User: The target is a glyoxalase-like domain-containing protein from Moheibacter: MEKPKYVQGSINWRDLTTYKADELREFYQSVAGWTSQGLDMKDGENAYQDYVMKDAKGNSVAGICHSRGANTGVPPQWVAYISVENVDESVENALKLGGKLLKEYKSKEGTLFYAMIEDPAGAVFALAKI

The starting design is a 91-residue minibinder: MSEEEKEELREDLREAVKMVFEAVEELREEGSSEKFKEARKELERIIKKYDLKIDKKYDAGNLVIQVGMFIIAGGLDDIEDLVDFLEDKIN

In silico complex, binder last:
């Protein structure tokens, strides 16, 4: 498996989590010229779809997701995913500078590979380990 | 669970993660992928095979998509970190 090597600080994904995912799917299709692919999800026994949004060439550019299941409580805004080599170090710096840790995932050894952070001005972003 | 069963579980999870890598590649190259559905079914099979529980905030589909997002957003290629994530959410 080979992939392009991401660089420190690049943005390679973004998601919108919302209570109006179906309506906003259509909104962004009209406004940005996006198309979409549904991804089958479940919340208990109730099936639904989240969406991968695509540009005019068919490249996947964003997710639009319902505020349910694992996405419950994710703030309803566009969240850019910033790629970093060391998520632990970046989180430590964010906390020192007035950021707030909202969500994290770590390896068995306790090393973070993902964190969602609110910056000191209230904007939310995510850190994803290269 | 015995040490042998733990190793079997981890190997099954590695294969499921490999299916998610393939799904991401297909998504990038073709703009869509049905392999996310296959990966979800495989994870559901594993959960049932070992009589495991998923963290209540997740289901197998959400976990597969989350693994895919780690690959897309971070360029993460360490299968063991992704398996660690899955093991943390299923027990």
């Amino acid at each position: 498996m080979e992939k392009p090597k991401y660089v420190q600080g690049s943005i390679n994904w973004r998601d919108l989590t919302t209570y109006k995912a179906d309506e906003l799917r259509e909104f962004y299709q009209s406004v940005a010229g996006w198309t979409s692919q549904g991804l089958d999800m479940k919340d208990g026994e109730n099936a639904y779809q989240d969406y991968v949004m695509k540009d005019a060439k068919g490249n996947s550019v964003a997710g639009i997701c319902h505020s349910r299941g694992a996405n419950t409580g994710v703030p309803p805004q566009w969240v850019a995913y910033i790629s970093v080599e060391n998520v632990d170090e970046s989180v430590e710096n964010a906390l020192k500078l007035g950021g707030k840790l909202l969500k994290e995932y770590k390896s068995k050894e306790g090393t973070l590979f993902y964190a969602m952070i609110e910056d000191p001005a209230g904007a939310v972003f995510a850190l994803a380990k290269i | 669970m015995s040490e042998e069963e733990k190793e079997e579980l981890r190997e099954d999870l590695r294969e499921a993660v490999k299916m998610v890598f393939e799904a991401v590649e297909e998504l990038r190259e073709e703009g869509s992928s049905e392999k996310f559905k296959e990966a979800r079914k495989e994870l559901e099979r594993i959960i049932k095979k070992y009589d495991l529980k998923i963290d209540k905030k997740y289901d197998a589909g959400n976990l597969v998509i989350q693994v895919g997002m780690f690959i897309i957003a971070g360029g993460l290629d360490d299968i063991e970190d992704l398996v660690d994530f899955l093991e943390d959410k299923i027990n």

How does it sit on the target?

Model: All structures and binding changes here are computed from modelled interfaces, not measured. The binder's helix 3 lies across the target's strands, with N62 on target M41, I65 on target L39, M69 and I72 on target W13, and A73 on target Y81. Binder F70, with F85 from helix 4, meets an aromatic patch formed by target Y105, F113 and Y114. Also on helix 4, binder D81 and E87 form salt bridges with target K129 and K108 respectively.

User: If the D59P mutant were made, would it lose grip on the target?

Model: No, its predicted grip tightens. In a binder loop, D59 only grazes target K42, whereas proline rests against it, and binder N62 gains a hydrogen bond to that lysine's backbone. Proline's rigidity may steady the approach to helix 3. This mutant becomes the working design.

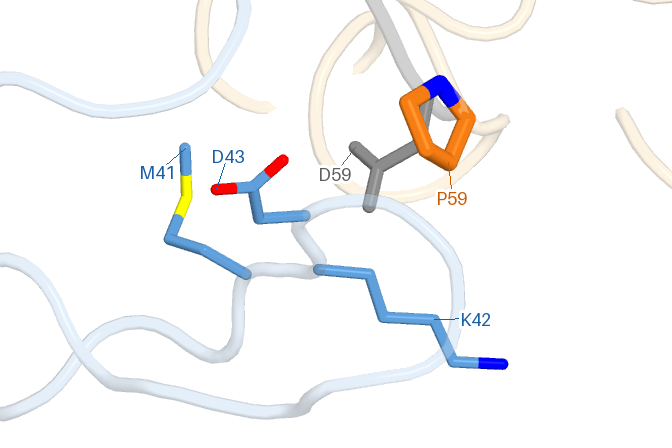
Binder D59P beside target M41, K42 and D43, with the old side chain gray, the new one orange and target residues blue. Dashes in these pictures mark polar contacts in a single prediction; the text goes by what most predictions agree on, which may be fewer bonds.

User: What's the verdict on L27I with F85Y?

Model: Neutral, with predicted binding about the same. On binder helix 1, I27 keeps target V52, adds target Q37 and makes a backbone hydrogen bond to target K54. Binder Y85 meets target Y105 and F113 as phenylalanine does, but binder Y58 loses its hydrogen bond to target Y105. Gains and losses may cancel, and neither replacement is kept.

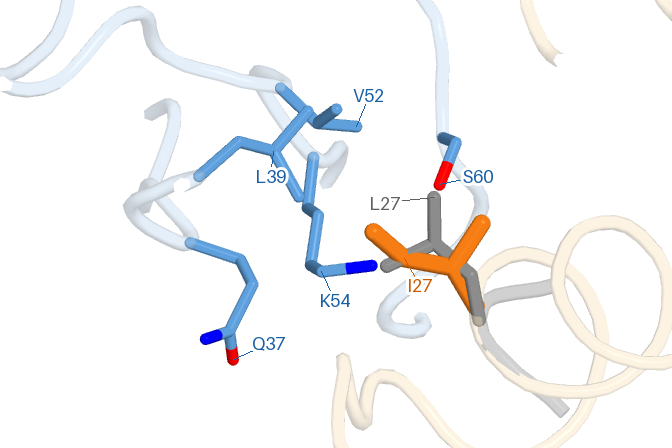
Binder L27I among target Q37, L39, V52, K54 and S60.

User: In the computational model, does K57D tighten or loosen the complex?

Model: Neither, so the working design stands. This binder loop position skims target A70 before and after, and aspartate also brushes target G69. Binder Y58 loses its bond to target Y105, apparently at little cost.

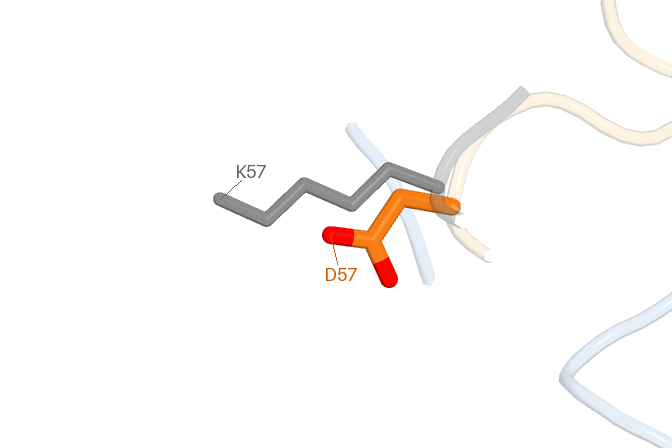
Binder K57D, with no target residue near enough to draw.

User: Does F70Y make this a better binder?

Model: No, it is predicted to be a worse one. On binder helix 3, tyrosine retains target Y105 and Y114 but loses target F113. A new backbone hydrogen bond from binder S33 to target Q37 does not compensate. The added hydroxyl probably fits the aromatic patch poorly, and phenylalanine stays.

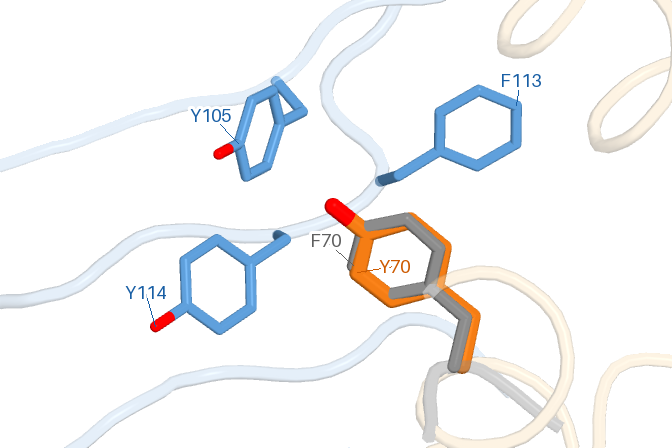
Binder F70Y against target Y105, F113 and Y114.

User: Explain what M69N with D81E does to binding.

Model: It greatly impairs predicted binding and is dropped. In the working design, binder M69 lies against target W13, while binder D81 touches target F113 and pairs with target K129. The mutant cannot be placed reliably, so its contacts are unknown. Short, polar asparagine may be a poor substitute for methionine beside tryptophan, but either replacement could be responsible.

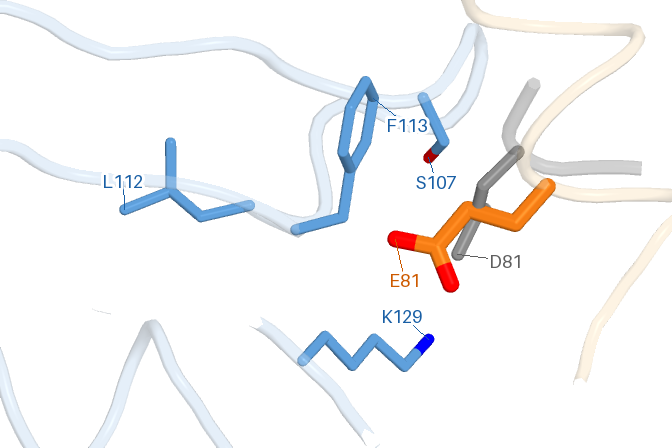
Binder D81E, laid onto the earlier design's pose, near target S107, L112, F113 and K129.

User: Is E25D with K57R likely to strengthen binding?

Model: No, the prediction is neutral. Binder position 25, on helix 1, has no lasting target contact with either acid, and binder R57, much like lysine, only skirts the target loop around A70. Neither is carried forward.

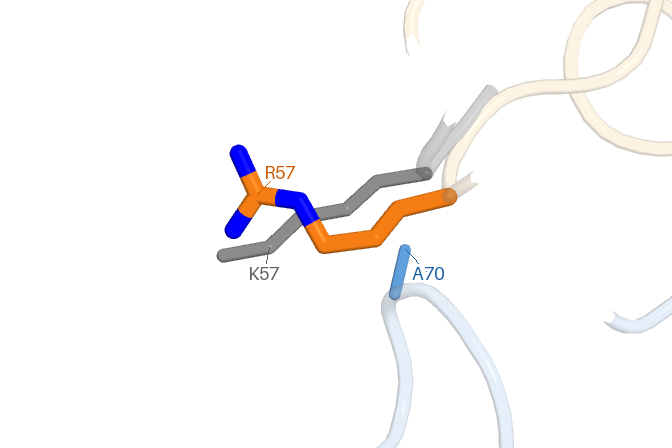
Binder K57R near target A70.

User: Would a mutant with P59K and G74E lose grip?

Model: Yes, its modelled grip loosens sharply, and it is discarded. Beforehand, binder P59 rests on target K42, and G74 on binder helix 3 lightly touches target Y6, A128, K129 and I130. No dependable arrangement emerges for the mutant. Glutamate may lack room where glycine fits, though losing proline could also matter.

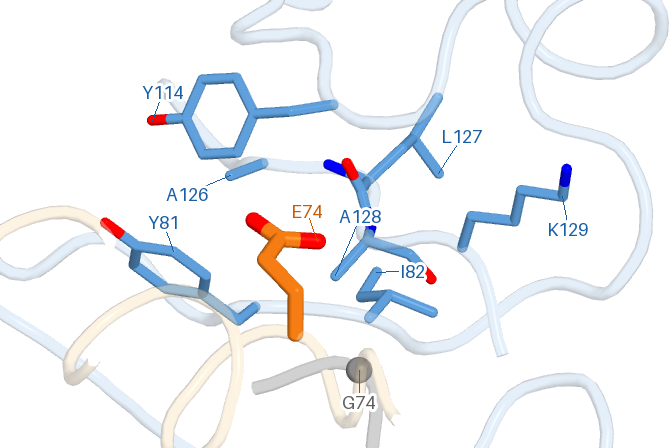
Binder G74E, laid onto the earlier design's pose, among target residues including Y81, Y114, A128 and K129.

User: What's the verdict on G75N with D81L?

Model: Favourable: predicted binding improves, and both join the working design. Binder loop residue G75 hardly reaches target Y6, whereas asparagine lies against it and hydrogen-bonds to the backbone of target P4. Binder L81 gives up the salt bridge to target K129, keeps target F113 and adds target S107.

Elsewhere, binder M69 trades target W13 for Y114, binder L76 eases off target K129, and binder D84 leaves target S107. Leucine plausibly suits its aromatic neighbour better than a charged group does, but the credit cannot be divided between the replacements.

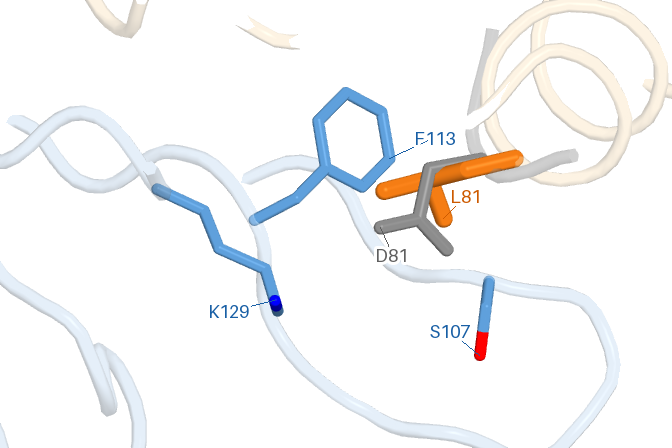
Binder D81L beside target S107, F113 and K129.

User: Does S33A with R40Q tighten or loosen the modelled complex?

Model: It tightens the modelled complex, and both are kept. Binder loop residue A33 settles onto target Q37, which serine only brushes. On binder helix 2, Q40 hydrogen-bonds to the backbone of target D40, where arginine has no stable contact. The backbones of binder K57 and target A70 also bond. Either replacement may help secure the interface's edge.

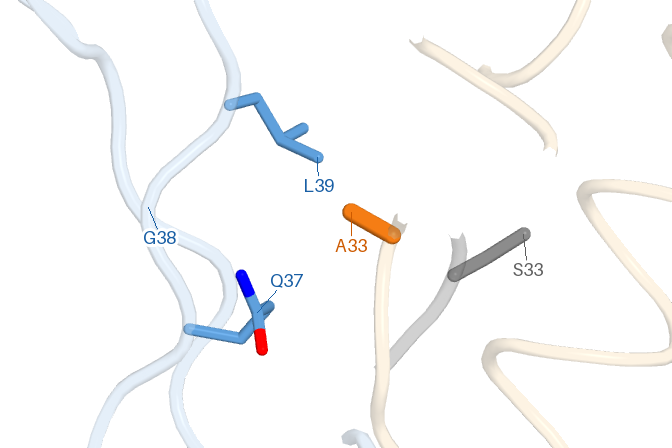
Binder S33A beside target Q37, G38 and L39.

User: Does N62E make this a better binder?

Model: No, a worse one by prediction, so asparagine stays. On binder helix 3, glutamate keeps target M41 and adds target A70, but loses the hydrogen bond to target K42's backbone and sits near negatively charged target D50. Repulsion and the missing bond probably both hurt. Binder L27 and A33 gain contacts, while binder P59 and F85 lose their hold on target K42 and F113 respectively.

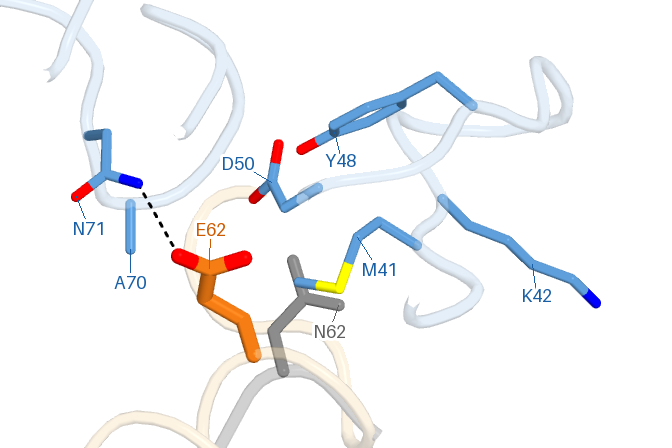
Binder N62E among target M41, K42, Y48, D50, A70 and N71.

User: Explain what K56E with M69K does to binding.

Model: It severely impairs computed binding, and neither is retained. Binder loop position 56 makes no sustained contact either way. Binder M69 nestles against target Y81 and Y114, and lysine exchanges that packing for a salt bridge to target D15, while binder D77 gains contact with target K3. Burying a charge among aromatics is the likelier cause, although it is not tested alone.

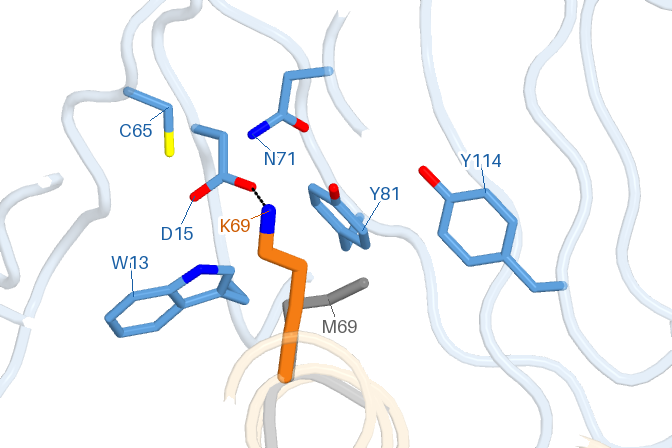
Binder M69K among target residues including W13, D15, Y81 and Y114.

User: Is K57S with L76Y likely to strengthen binding?

Model: No, it is expected to weaken it, and the working design stands. Binder S57 loses the backbone hydrogen bond with target A70. In another binder loop, L76 grazes target K129 and I130, whereas tyrosine leans on target K3. Binder L27 gains target Q37, but binder A73 loses its backbone bond to target S83. The lost bonds may outweigh the new packing.

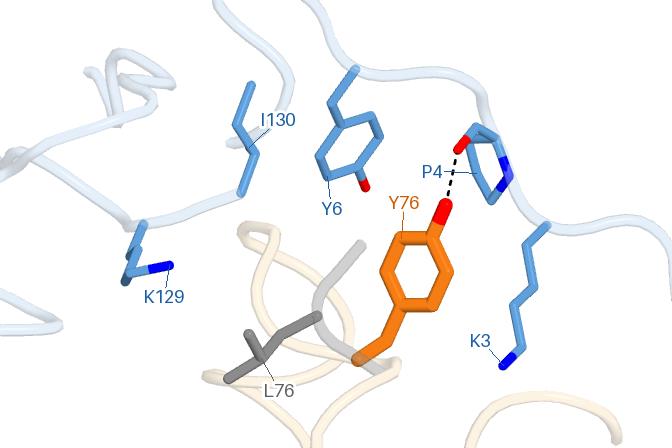
Binder L76Y near target K3, P4, Y6, K129 and I130.

User: If F21M and K57D were combined, would the binder lose grip?

Model: No, its predicted grip stays about the same, and neither is adopted. Binder position 21, on helix 1, has no regular partner on the target before or after. Binder D57 preserves the backbone bond with target A70 and adds packing on target G69, suggesting that charge matters little here.

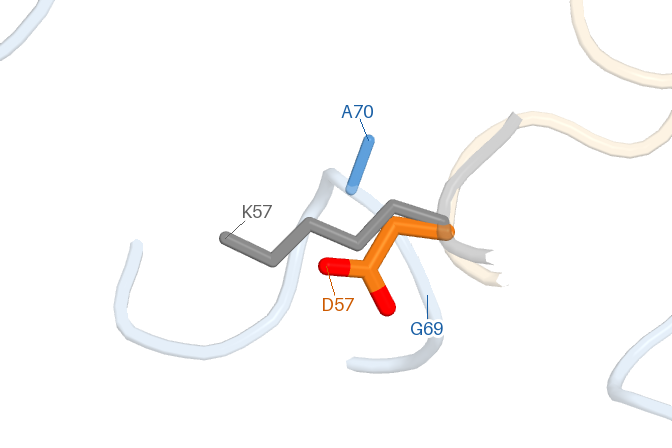
Binder K57D beside target G69 and A70.

User: What's the verdict on P59M with G74A?

Model: Unfavourable, with weaker predicted binding, so both are dropped. Binder M59 still meets target K42, while binder A74 presses on target A128, which glycine scarcely touches. Binder R28 and A73 lose hydrogen bonds to target Y6 and S83. Gains, including a salt bridge from binder K37 to target D40, fall short. The added methyl may nudge helix 3, or the loop may slacken without proline.

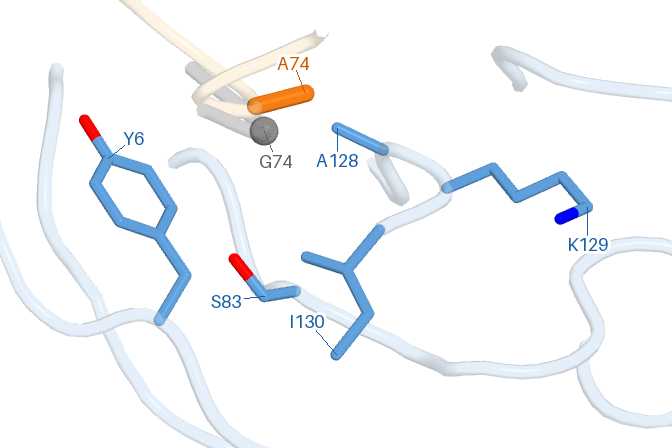
Binder G74A among target Y6, S83, A128, K129 and I130.

User: In the model, does E22D tighten or loosen the complex?

Model: Neither; modelled binding is essentially unchanged, and glutamate stays. Neither acid engages the target steadily from binder helix 1. The backbone bond between binder K57 and target A70 disappears, which local contacts do not explain.

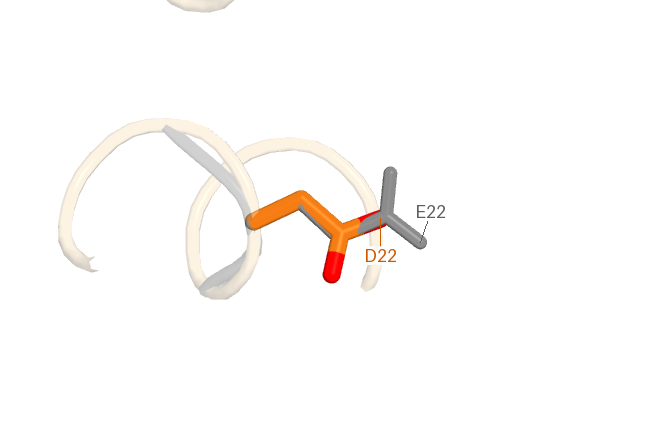
Binder E22D, with no target residue within drawing range.

User: Does P59Q with I65H make this a better binder?

Model: No, it is predicted to be far worse and is not kept. Binder Q59 still touches target K42, and H65 on binder helix 3 still meets target L39 and M41, but binder N62 loses its bond to target K42's backbone. These contacts hardly explain so large a drop. Polar histidine may suit that hydrophobic surface poorly, and losing proline may add to the cost.

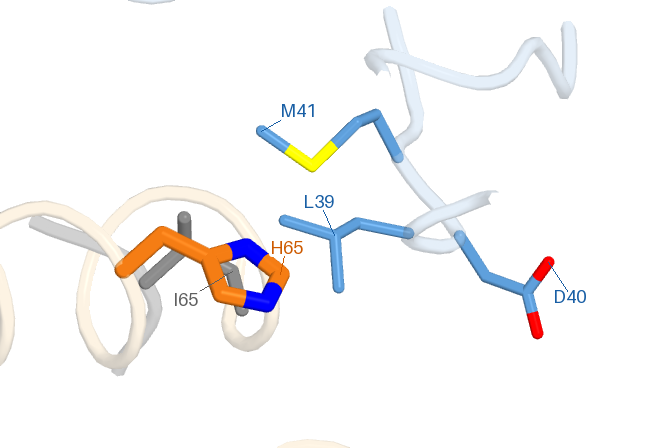
Binder I65H beside target L39, D40 and M41.

User: Which design comes out best overall?

Model: The one carrying S33A, R40Q, D59P, G75N and D81L. Its interface is confidently modelled, and it is predicted to bind far better than the start.

Its sequence is: MSEEEKEELREDLREAVKMVFEAVEELREEGSAEKFKEAQKELERIIKKYDLKIDKKYPAGNLVIQVGMFIIAGNLDDIELLVDFLEDKIN

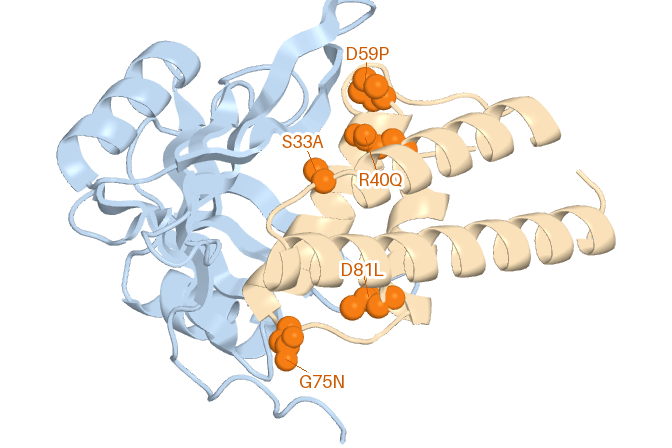
The whole final complex, with the target pale blue, the binder pale orange and side chains differing from the start as orange spheres.

User: What does this target want from a binder?

Model: The predictions favor a hydrophobic centre: binder I65 on target L39 and M41, binder M69 and A73 on target Y81, binder I72 on target W13, and binder F70, L81 and F85 around the target's Y105, F113 and Y114 patch. Around it, they favor neutral amides at binder 40, 62 and 75 that hydrogen-bond to the target's backbone, plus alanine at binder 33, proline at 59 and probably glycine at 74. The gains at binder 33 and 40, and at 75 and 81, are seen only in pairs.

On the binder, they disfavor tyrosine at 70 and glutamate at 62. Paired replacements also suggest avoiding polar or charged side chains at 65 and 69, and extra bulk at 74 and perhaps 76. The replacements tried at binder 21, 22 and 25, and charge reversal at 57, make little predicted difference.